# Mutating a minibinder against a staphylococcal DUF771 protein

A tryptophan near the N-terminus was the most distinctive residue of this site, offering both a broad aromatic face and a ring NH able to donate a hydrogen bond. It belonged to the target, a DUF771 domain-containing protein from Staphylococcus, and its surroundings were mostly loops. The binder was an 80-residue minibinder.

Target sequence: MTTKTWWSMEDLMNESNESRKWIKDNLIKNEEVWKEIESFSYLPKHNNDEYRFVGTKMRAFLENNFKRLKEG

Starting binder: MSEEEKEAKLAELQEEMDAILVKIVQAFKEEVAIIHIGNESDYKTEEEDKKVKAAMAIAEKKANAIHAIYEKKMEEVRNN

Backbone model:
Amino acid sequence: MTTKTWWSMEDLMNESNESRKWIKDNLIKNEEVWKEIESFSYLPKHNNDEYRFVGTKMRAFLENNFKRLKEG
Amino acid sequence: MSEEEKEAKLAELQEEMDAILVKIVQAFKEEVAIIHIGNESDYKTEEEDKKVKAAMAIAEKKANAIHAIYEKKMEEVRNN
């Protein structure tokens, strides 16, 4: 597999080992967290569009913030 | 090369790569906004869907190419 640098929501779910709901609640709807990841994230404009994230940035964010995200 | 020098070079490379990847994401977001001009509904048309998917694939190819280039550069630093 080519290392992915352009992640879907499913990729983010797999890499974080978290549900879609957890990701929406803790990364997207949490304003404090969202402002840190917004620059490398694409949120769908329409209800049936897809999410995308810069994988390397998101992986580093998850690794550096693991305790904060899981505790809170 | 000292460990301090390696850490500094790796940080420079990471910042360079991240800046390019962020630009790729921002360019993609701008393209999507243009594709959706005039559609105020909650649903995209089939034409819009095809254009977004094509733009998304191009952005993915660009991001993968950049990552491959920088991964090689970083590995060279680690092995120096």

All structures and outcomes below were model predictions, and none was tested by experiment.

In the starting model, the binder's first helix ran across target Trp6, Phe40, Tyr42 and Val54. Its connecting loop met the target loop around His46, and its second helix lay against target Thr5, Trp6 and Arg52. Each candidate was made from the best design so far, called the parent, and compared with it.

## Candidate 1: Lys53→Tyr

Relative to the parent, Lys53→Tyr was predicted to bind worse. Binder Lys53, in the second helix, had made no lasting contact with the target, and the tyrosine variant could not be placed reliably. The contacts therefore did not explain the loss, and the mutation was dropped.

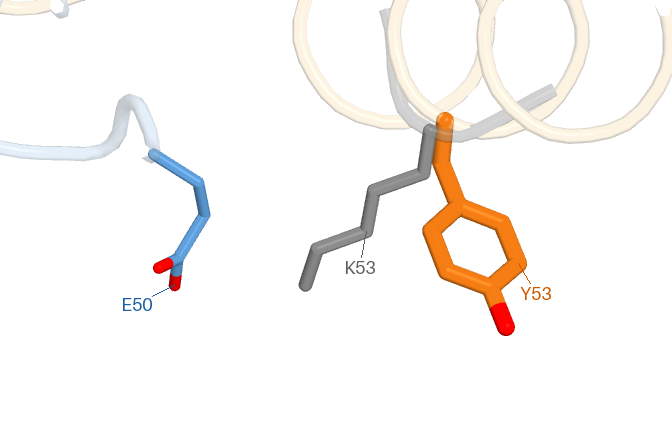
Lys53→Tyr near target Glu50, with the old side chain in gray, the new one in orange and target residues in blue. Here and below, any dashes link polar atoms that lie close in one sampled model; only those that persist from model to model count as bonds in the text.

## Candidate 2: Lys29→Met

The binder bearing Lys29→Met underperformed the parent in the predictions. From the first helix, Lys29 had hydrogen-bonded to the backbone of target Glu38 and Ser41 while resting against Tyr42. Methionine has similar length but no amino group to offer backbone carbonyls, which may explain why no dependable binding arrangement emerged. Lysine stayed.

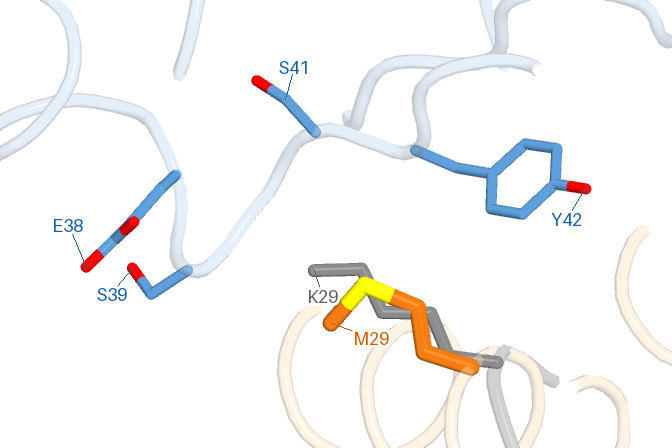
Lys29→Met with target Glu38, Ser39, Ser41 and Tyr42.

## Candidate 3: Phe28→Trp

As a result of Phe28→Trp, predicted affinity decreased. Phe28, in the binder's first helix, had nestled against target Trp6 and Tyr42. With tryptophan there, the modelled complex became uncertain. The larger ring system may have overfilled a space that suited a phenyl group, and phenylalanine was retained.

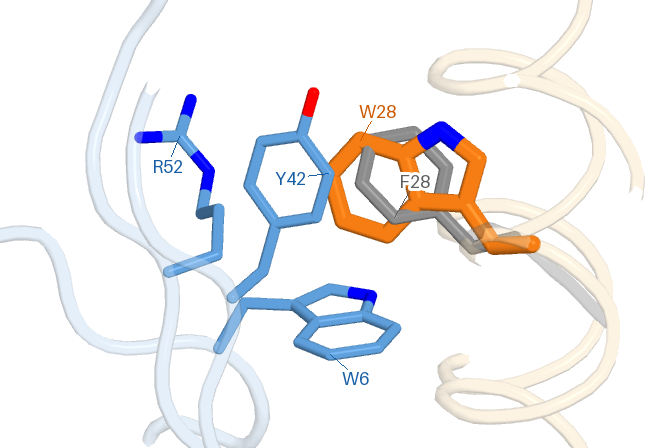
Phe28→Trp with target Trp6, Tyr42 and Arg52.

## Candidate 4: Asn39→Arg

Placed in the parent, Asn39→Arg seemed inconsequential for predicted binding. Asn39, in the binder's loop, had only grazed target His46, and arginine found no steady partner. Binder Ser41 and Lys44 lost their contacts with His46, and Lys44 lost its salt bridge to target Asp49, apparently at little cost. The parent was kept.

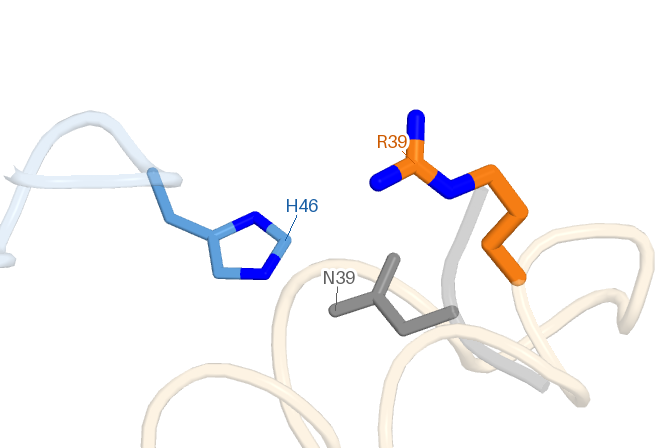
Asn39→Arg beside target His46.

## Candidate 5: Lys29→Leu

With Lys29→Leu in place, the binder was predicted to fall far short of the parent, and it was set aside. Leucine could not reproduce the lysine's hydrogen bonds to the backbone of target Glu38 and Ser41, and its position on the target was unresolved. Being shorter than methionine and branched, it may also have been a poorer stand-in against target Tyr42.

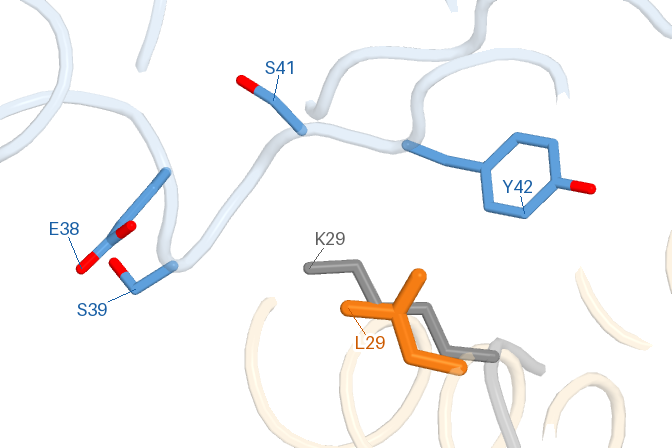
Lys29→Leu with target Glu38, Ser39, Ser41 and Tyr42.

## Candidate 6: Asn39→Ser and Lys44→Asn

Compared with the parent, the pair Asn39→Ser and Lys44→Asn was expected to bind about the same. Both sat in the binder's loop, where Ser39 made no regular target contact. Lys44 had lain along target His46, Asn48 and Asp49, hydrogen-bonding to the Asn48 backbone and forming a salt bridge with Asp49. Asn44 touched only His46, but hydrogen-bonded to it, perhaps offsetting the losses. Neither mutation was adopted.

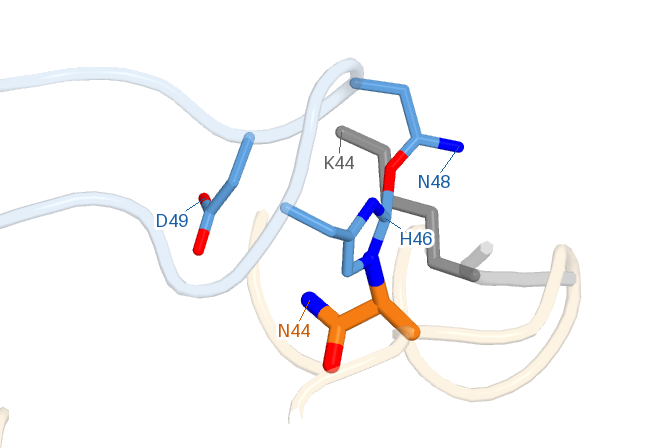
Lys44→Asn with target His46, Asn48 and Asp49.

## Candidate 7: Asp49→Glu

The binder bearing Asp49→Glu was predicted to outperform the parent. Binder Asp49, in the second helix, had sat close to the target's own Asp49, a pairing of like charges. Glutamate instead lay against target His46 and hydrogen-bonded to Asn48, so its extra methylene probably let the same charge reach better surroundings.

The gain came even though binder His36 and Ser41 lost contacts with target His46 and binder Lys44 lost its salt bridge. This candidate became the parent.

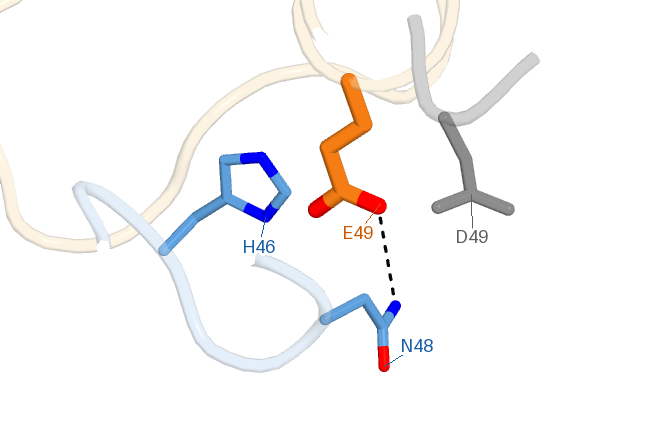
Asp49→Glu with target His46 and Asn48.

## Candidate 8: Lys44→Tyr and Met56→Arg

Following Lys44→Tyr and Met56→Arg together, computed affinity increased. In the binder's loop, Lys44 had by now touched only target His46. Tyr44 spread across His46, Asn48 and Asp49, hydrogen-bonded to target Tyr42 and Asp49, and used its backbone to bond with Asn48.

In the second helix, Met56 had leaned on target Tyr42, Glu50 and Arg52. Arg56 formed salt bridges with target Asp49 and Glu50, although it also approached the positive Arg52. Elsewhere, binder His36 and Asn39 engaged target His46, while binder Glu49 left it and Val25 drew away from target Phe40 and Val54. Both mutations were carried forward, but this comparison could not divide the credit.

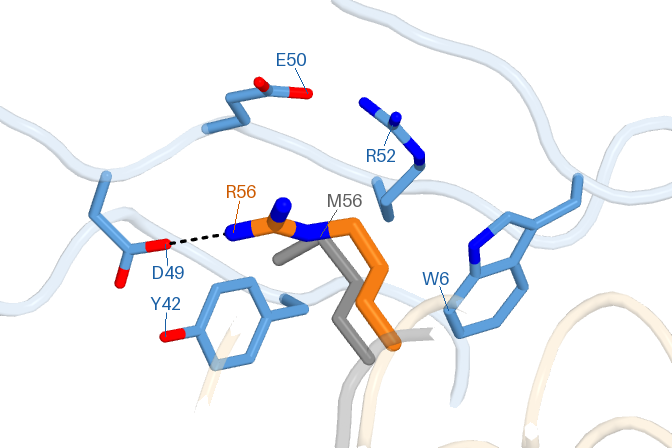
Met56→Arg with target Trp6, Tyr42, Asp49, Glu50 and Arg52.

## Candidate 9: Glu49→His

Glu49→His appeared to make little difference to predicted binding. In this parent, binder Glu49 only brushed target Asn48. Histidine settled against that residue and hydrogen-bonded to its backbone, yet the closer contact brought no clear gain. The position apparently did not require a negative charge, though glutamate remained.

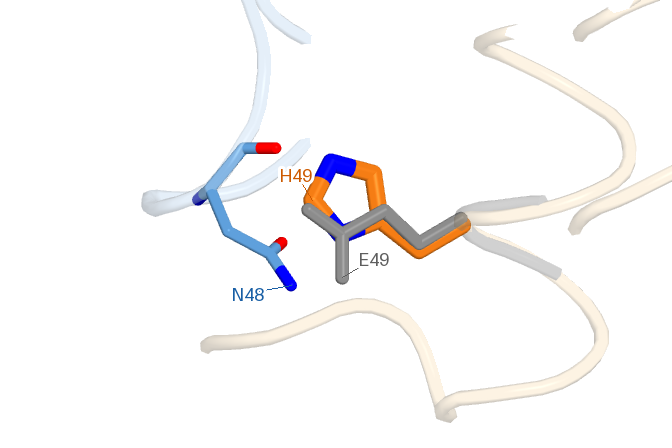
Glu49→His beside target Asn48.

## Candidate 10: Val25→Asn

With Val25→Asn in place, the binder outperformed the parent in the modelling. Val25, in the first helix, had offered only nonpolar contact to target Trp6. Asparagine hydrogen-bonded to Trp6 and to the backbone of target Ser41, and also touched Val54. An amide can both donate and accept hydrogen bonds, so it plausibly satisfied polar groups that valine could not.

Binder Gln14 also gained a hydrogen bond to target Thr56, and binder Glu60 a salt bridge with target Arg52, while binder Gln26 released the target Ser39 backbone. Asn25 joined the parent.

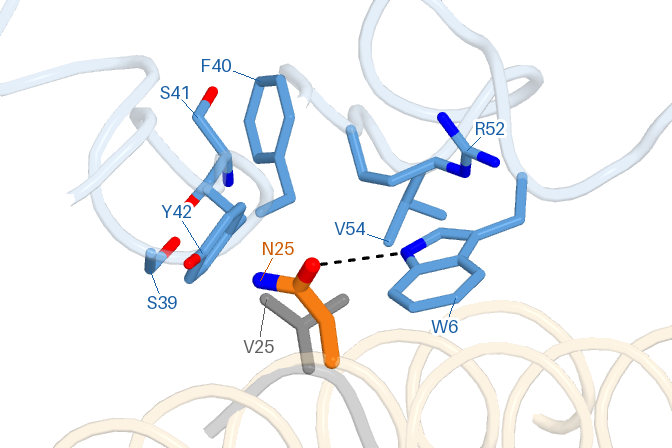
Val25→Asn with target Trp6, Ser39, Phe40, Ser41, Tyr42, Arg52 and Val54.

## Candidate 11: Glu49→Asp and Ala59→Glu

Relative to the parent, Glu49→Asp with Ala59→Glu was predicted to bind far worse. In the second helix, Glu49 had skimmed target Asn48 and Ala59 had sat against target Trp6. The double mutant had no trustworthy placement. Aspartate may have restored the earlier repulsion, and glutamate may have crowded the tryptophan with a charged group, but the two effects could not be separated. Both mutations were discarded.

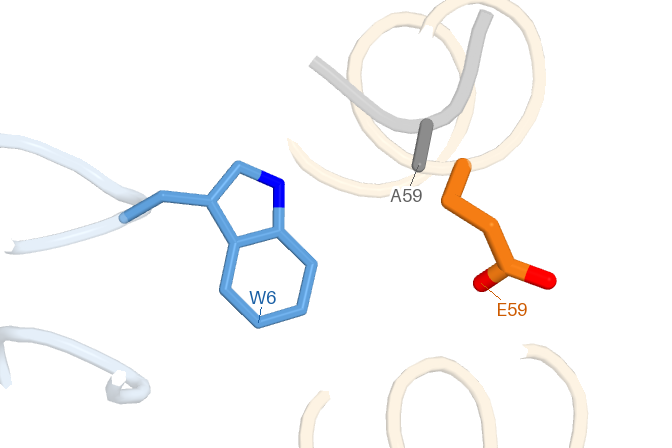
Ala59→Glu beside target Trp6.

## Candidate 12: His36→Ser

The binder bearing His36→Ser was expected to underperform the parent. His36, late in the first helix, had rested against target Lys45 and hydrogen-bonded to His46. Serine scarcely reached His46, suggesting that it was too short for the gap. Farther away, binder Gln14 lost its hydrogen bond to target Thr56, and binder His67 lost its hold on target Thr3. Histidine stayed.

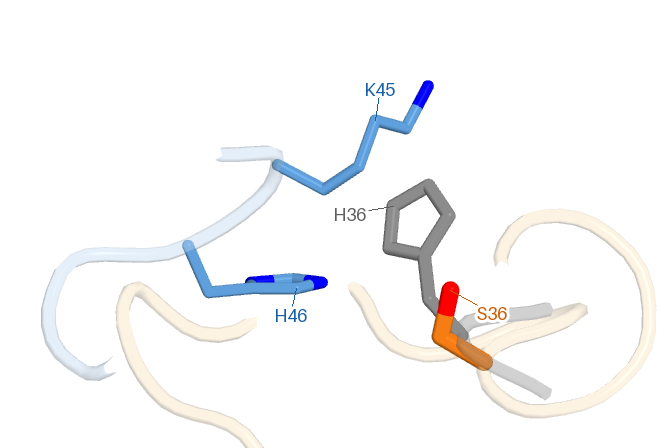
His36→Ser with target Lys45 and His46.

## Candidate 13: Glu49→Met

Glu49→Met lowered the predicted affinity and was not kept. Methionine made fuller contact with target Asn48 than glutamate had, but no hydrogen bond, and the same distant contacts of binder Gln14 and His67 disappeared. Taken with the aspartate and histidine results, this suggested that binder position 49 preferred a polar side chain with more reach than aspartate.

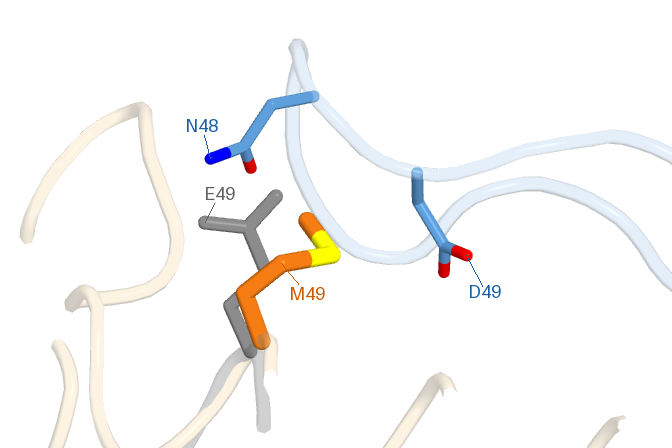
Glu49→Met with target Asn48 and Asp49.

## Candidate 14: Lys29→Leu

Introduced into the current parent, Lys29→Leu again seemed highly unfavorable to predicted binding. Lys29 had still bridged the backbone of target Glu38 and Ser41 beside Tyr42, and the leucine variant again gave no credible complex. Improvements elsewhere had apparently not made those hydrogen bonds dispensable, so lysine remained.

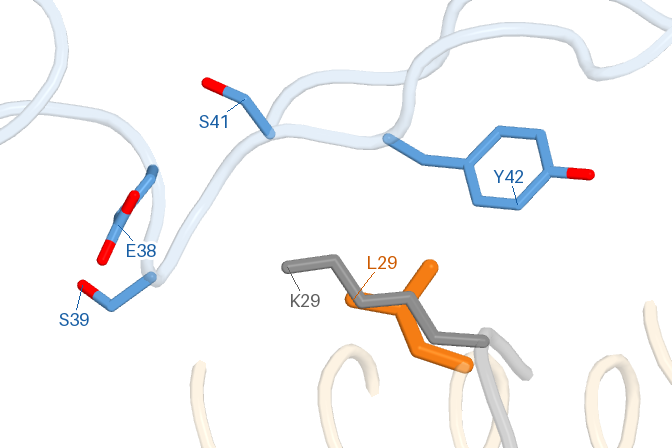
Lys29→Leu with target Glu38, Ser39, Ser41 and Tyr42.

## Candidate 15: Leu21→Met and Ala63→Met

With Leu21→Met and Ala63→Met in place, the binder was predicted to surpass the parent. In the first helix, Met21 kept the leucine's contacts with target Thr5 and Val54. In the second, Ala63 had hardly reached target Thr5 and Trp6, whereas Met63 lay against the tryptophan. Flexible, nonpolar methionines may have filled this region more snugly, though neither was tested alone.

Binder Asn64 regained a hydrogen bond to target Thr5, while binder Gln14 and Glu60 let go of target Thr56 and Arg52, respectively. The pair was carried forward.

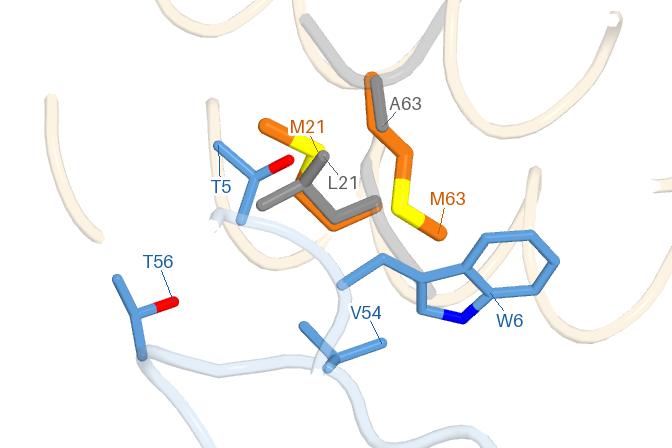
Leu21→Met and Ala63→Met with target Thr5, Trp6, Val54 and Thr56.

## Candidate 16: Arg56→Met

Relative to the parent, the reversion Arg56→Met was predicted to bind worse. Methionine preserved the arginine's contact with target Trp6, Glu50 and Arg52 and added Tyr42, but forfeited the salt bridges to Asp49 and Glu50. Binder His36 and Asn39 also left target His46, while binder Asp42 and Tyr43 engaged it.

This single mutation showed that Arg56 contributed in its own right, probably because attraction to the acidic pair outweighed repulsion from target Arg52. Arginine was retained.

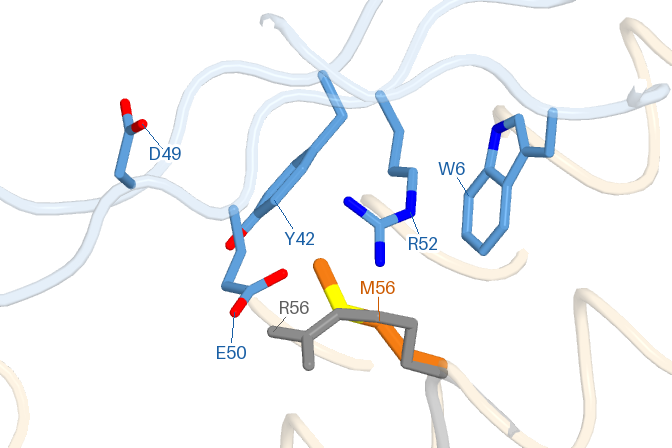
Arg56→Met with target Trp6, Tyr42, Asp49, Glu50 and Arg52.

## The resulting design

The best design overall was candidate 15, carrying Leu21→Met, Val25→Asn, Lys44→Tyr, Asp49→Glu, Met56→Arg and Ala63→Met. It was predicted to bind far better than the starting binder, with a confidently modelled interface.

Final binder: MSEEEKEAKLAELQEEMDAIMVKINQAFKEEVAIIHIGNESDYYTEEEEKKVKAARAIAEKKMNAIHAIYEKKMEEVRNN

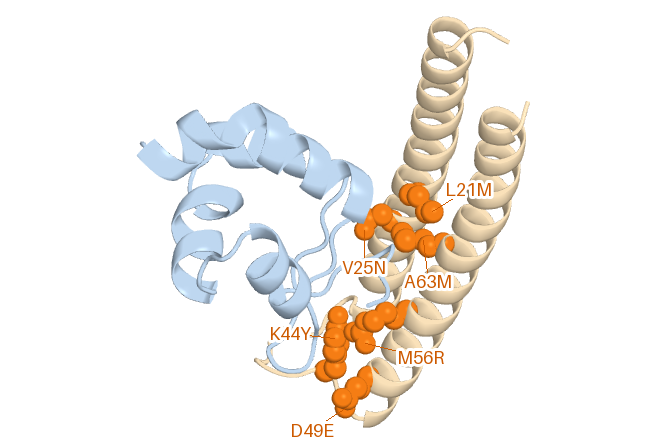
The whole final complex, with the target in pale blue, the binder in pale orange and side chains that differ from the start as orange spheres.

## What this target wanted from a binder

The predictions favored enclosing target Trp6 with binder Phe28, Ala59 and Met63, while Asn25 hydrogen-bonded to it. Met21 covered neighboring target Thr5 and Val54, although the two methionines were supported only as a pair. The target backbone at Glu38 and Ser41 called for hydrogen-bond partners, supplied by binder Lys29 and, at Ser41, by Asn25.

Along the target loop from Lys45 to Glu50, the models favored polar side chains with reach: histidine at binder position 36, glutamate or histidine at 49, and arginine at 56 facing the acidic pair. Binder Tyr44 fitted this loop as well, though its separate contribution was unknown, and position 39 tolerated the changes tried.

The predictions argued against replacing binder Lys29 with a nonpolar residue, enlarging Phe28, shortening His36, placing tyrosine at 53, or using methionine at 49 or 56. Aspartate at binder position 49, near the target's own Asp49, was also best avoided, and it fared especially poorly when combined with glutamate at 59.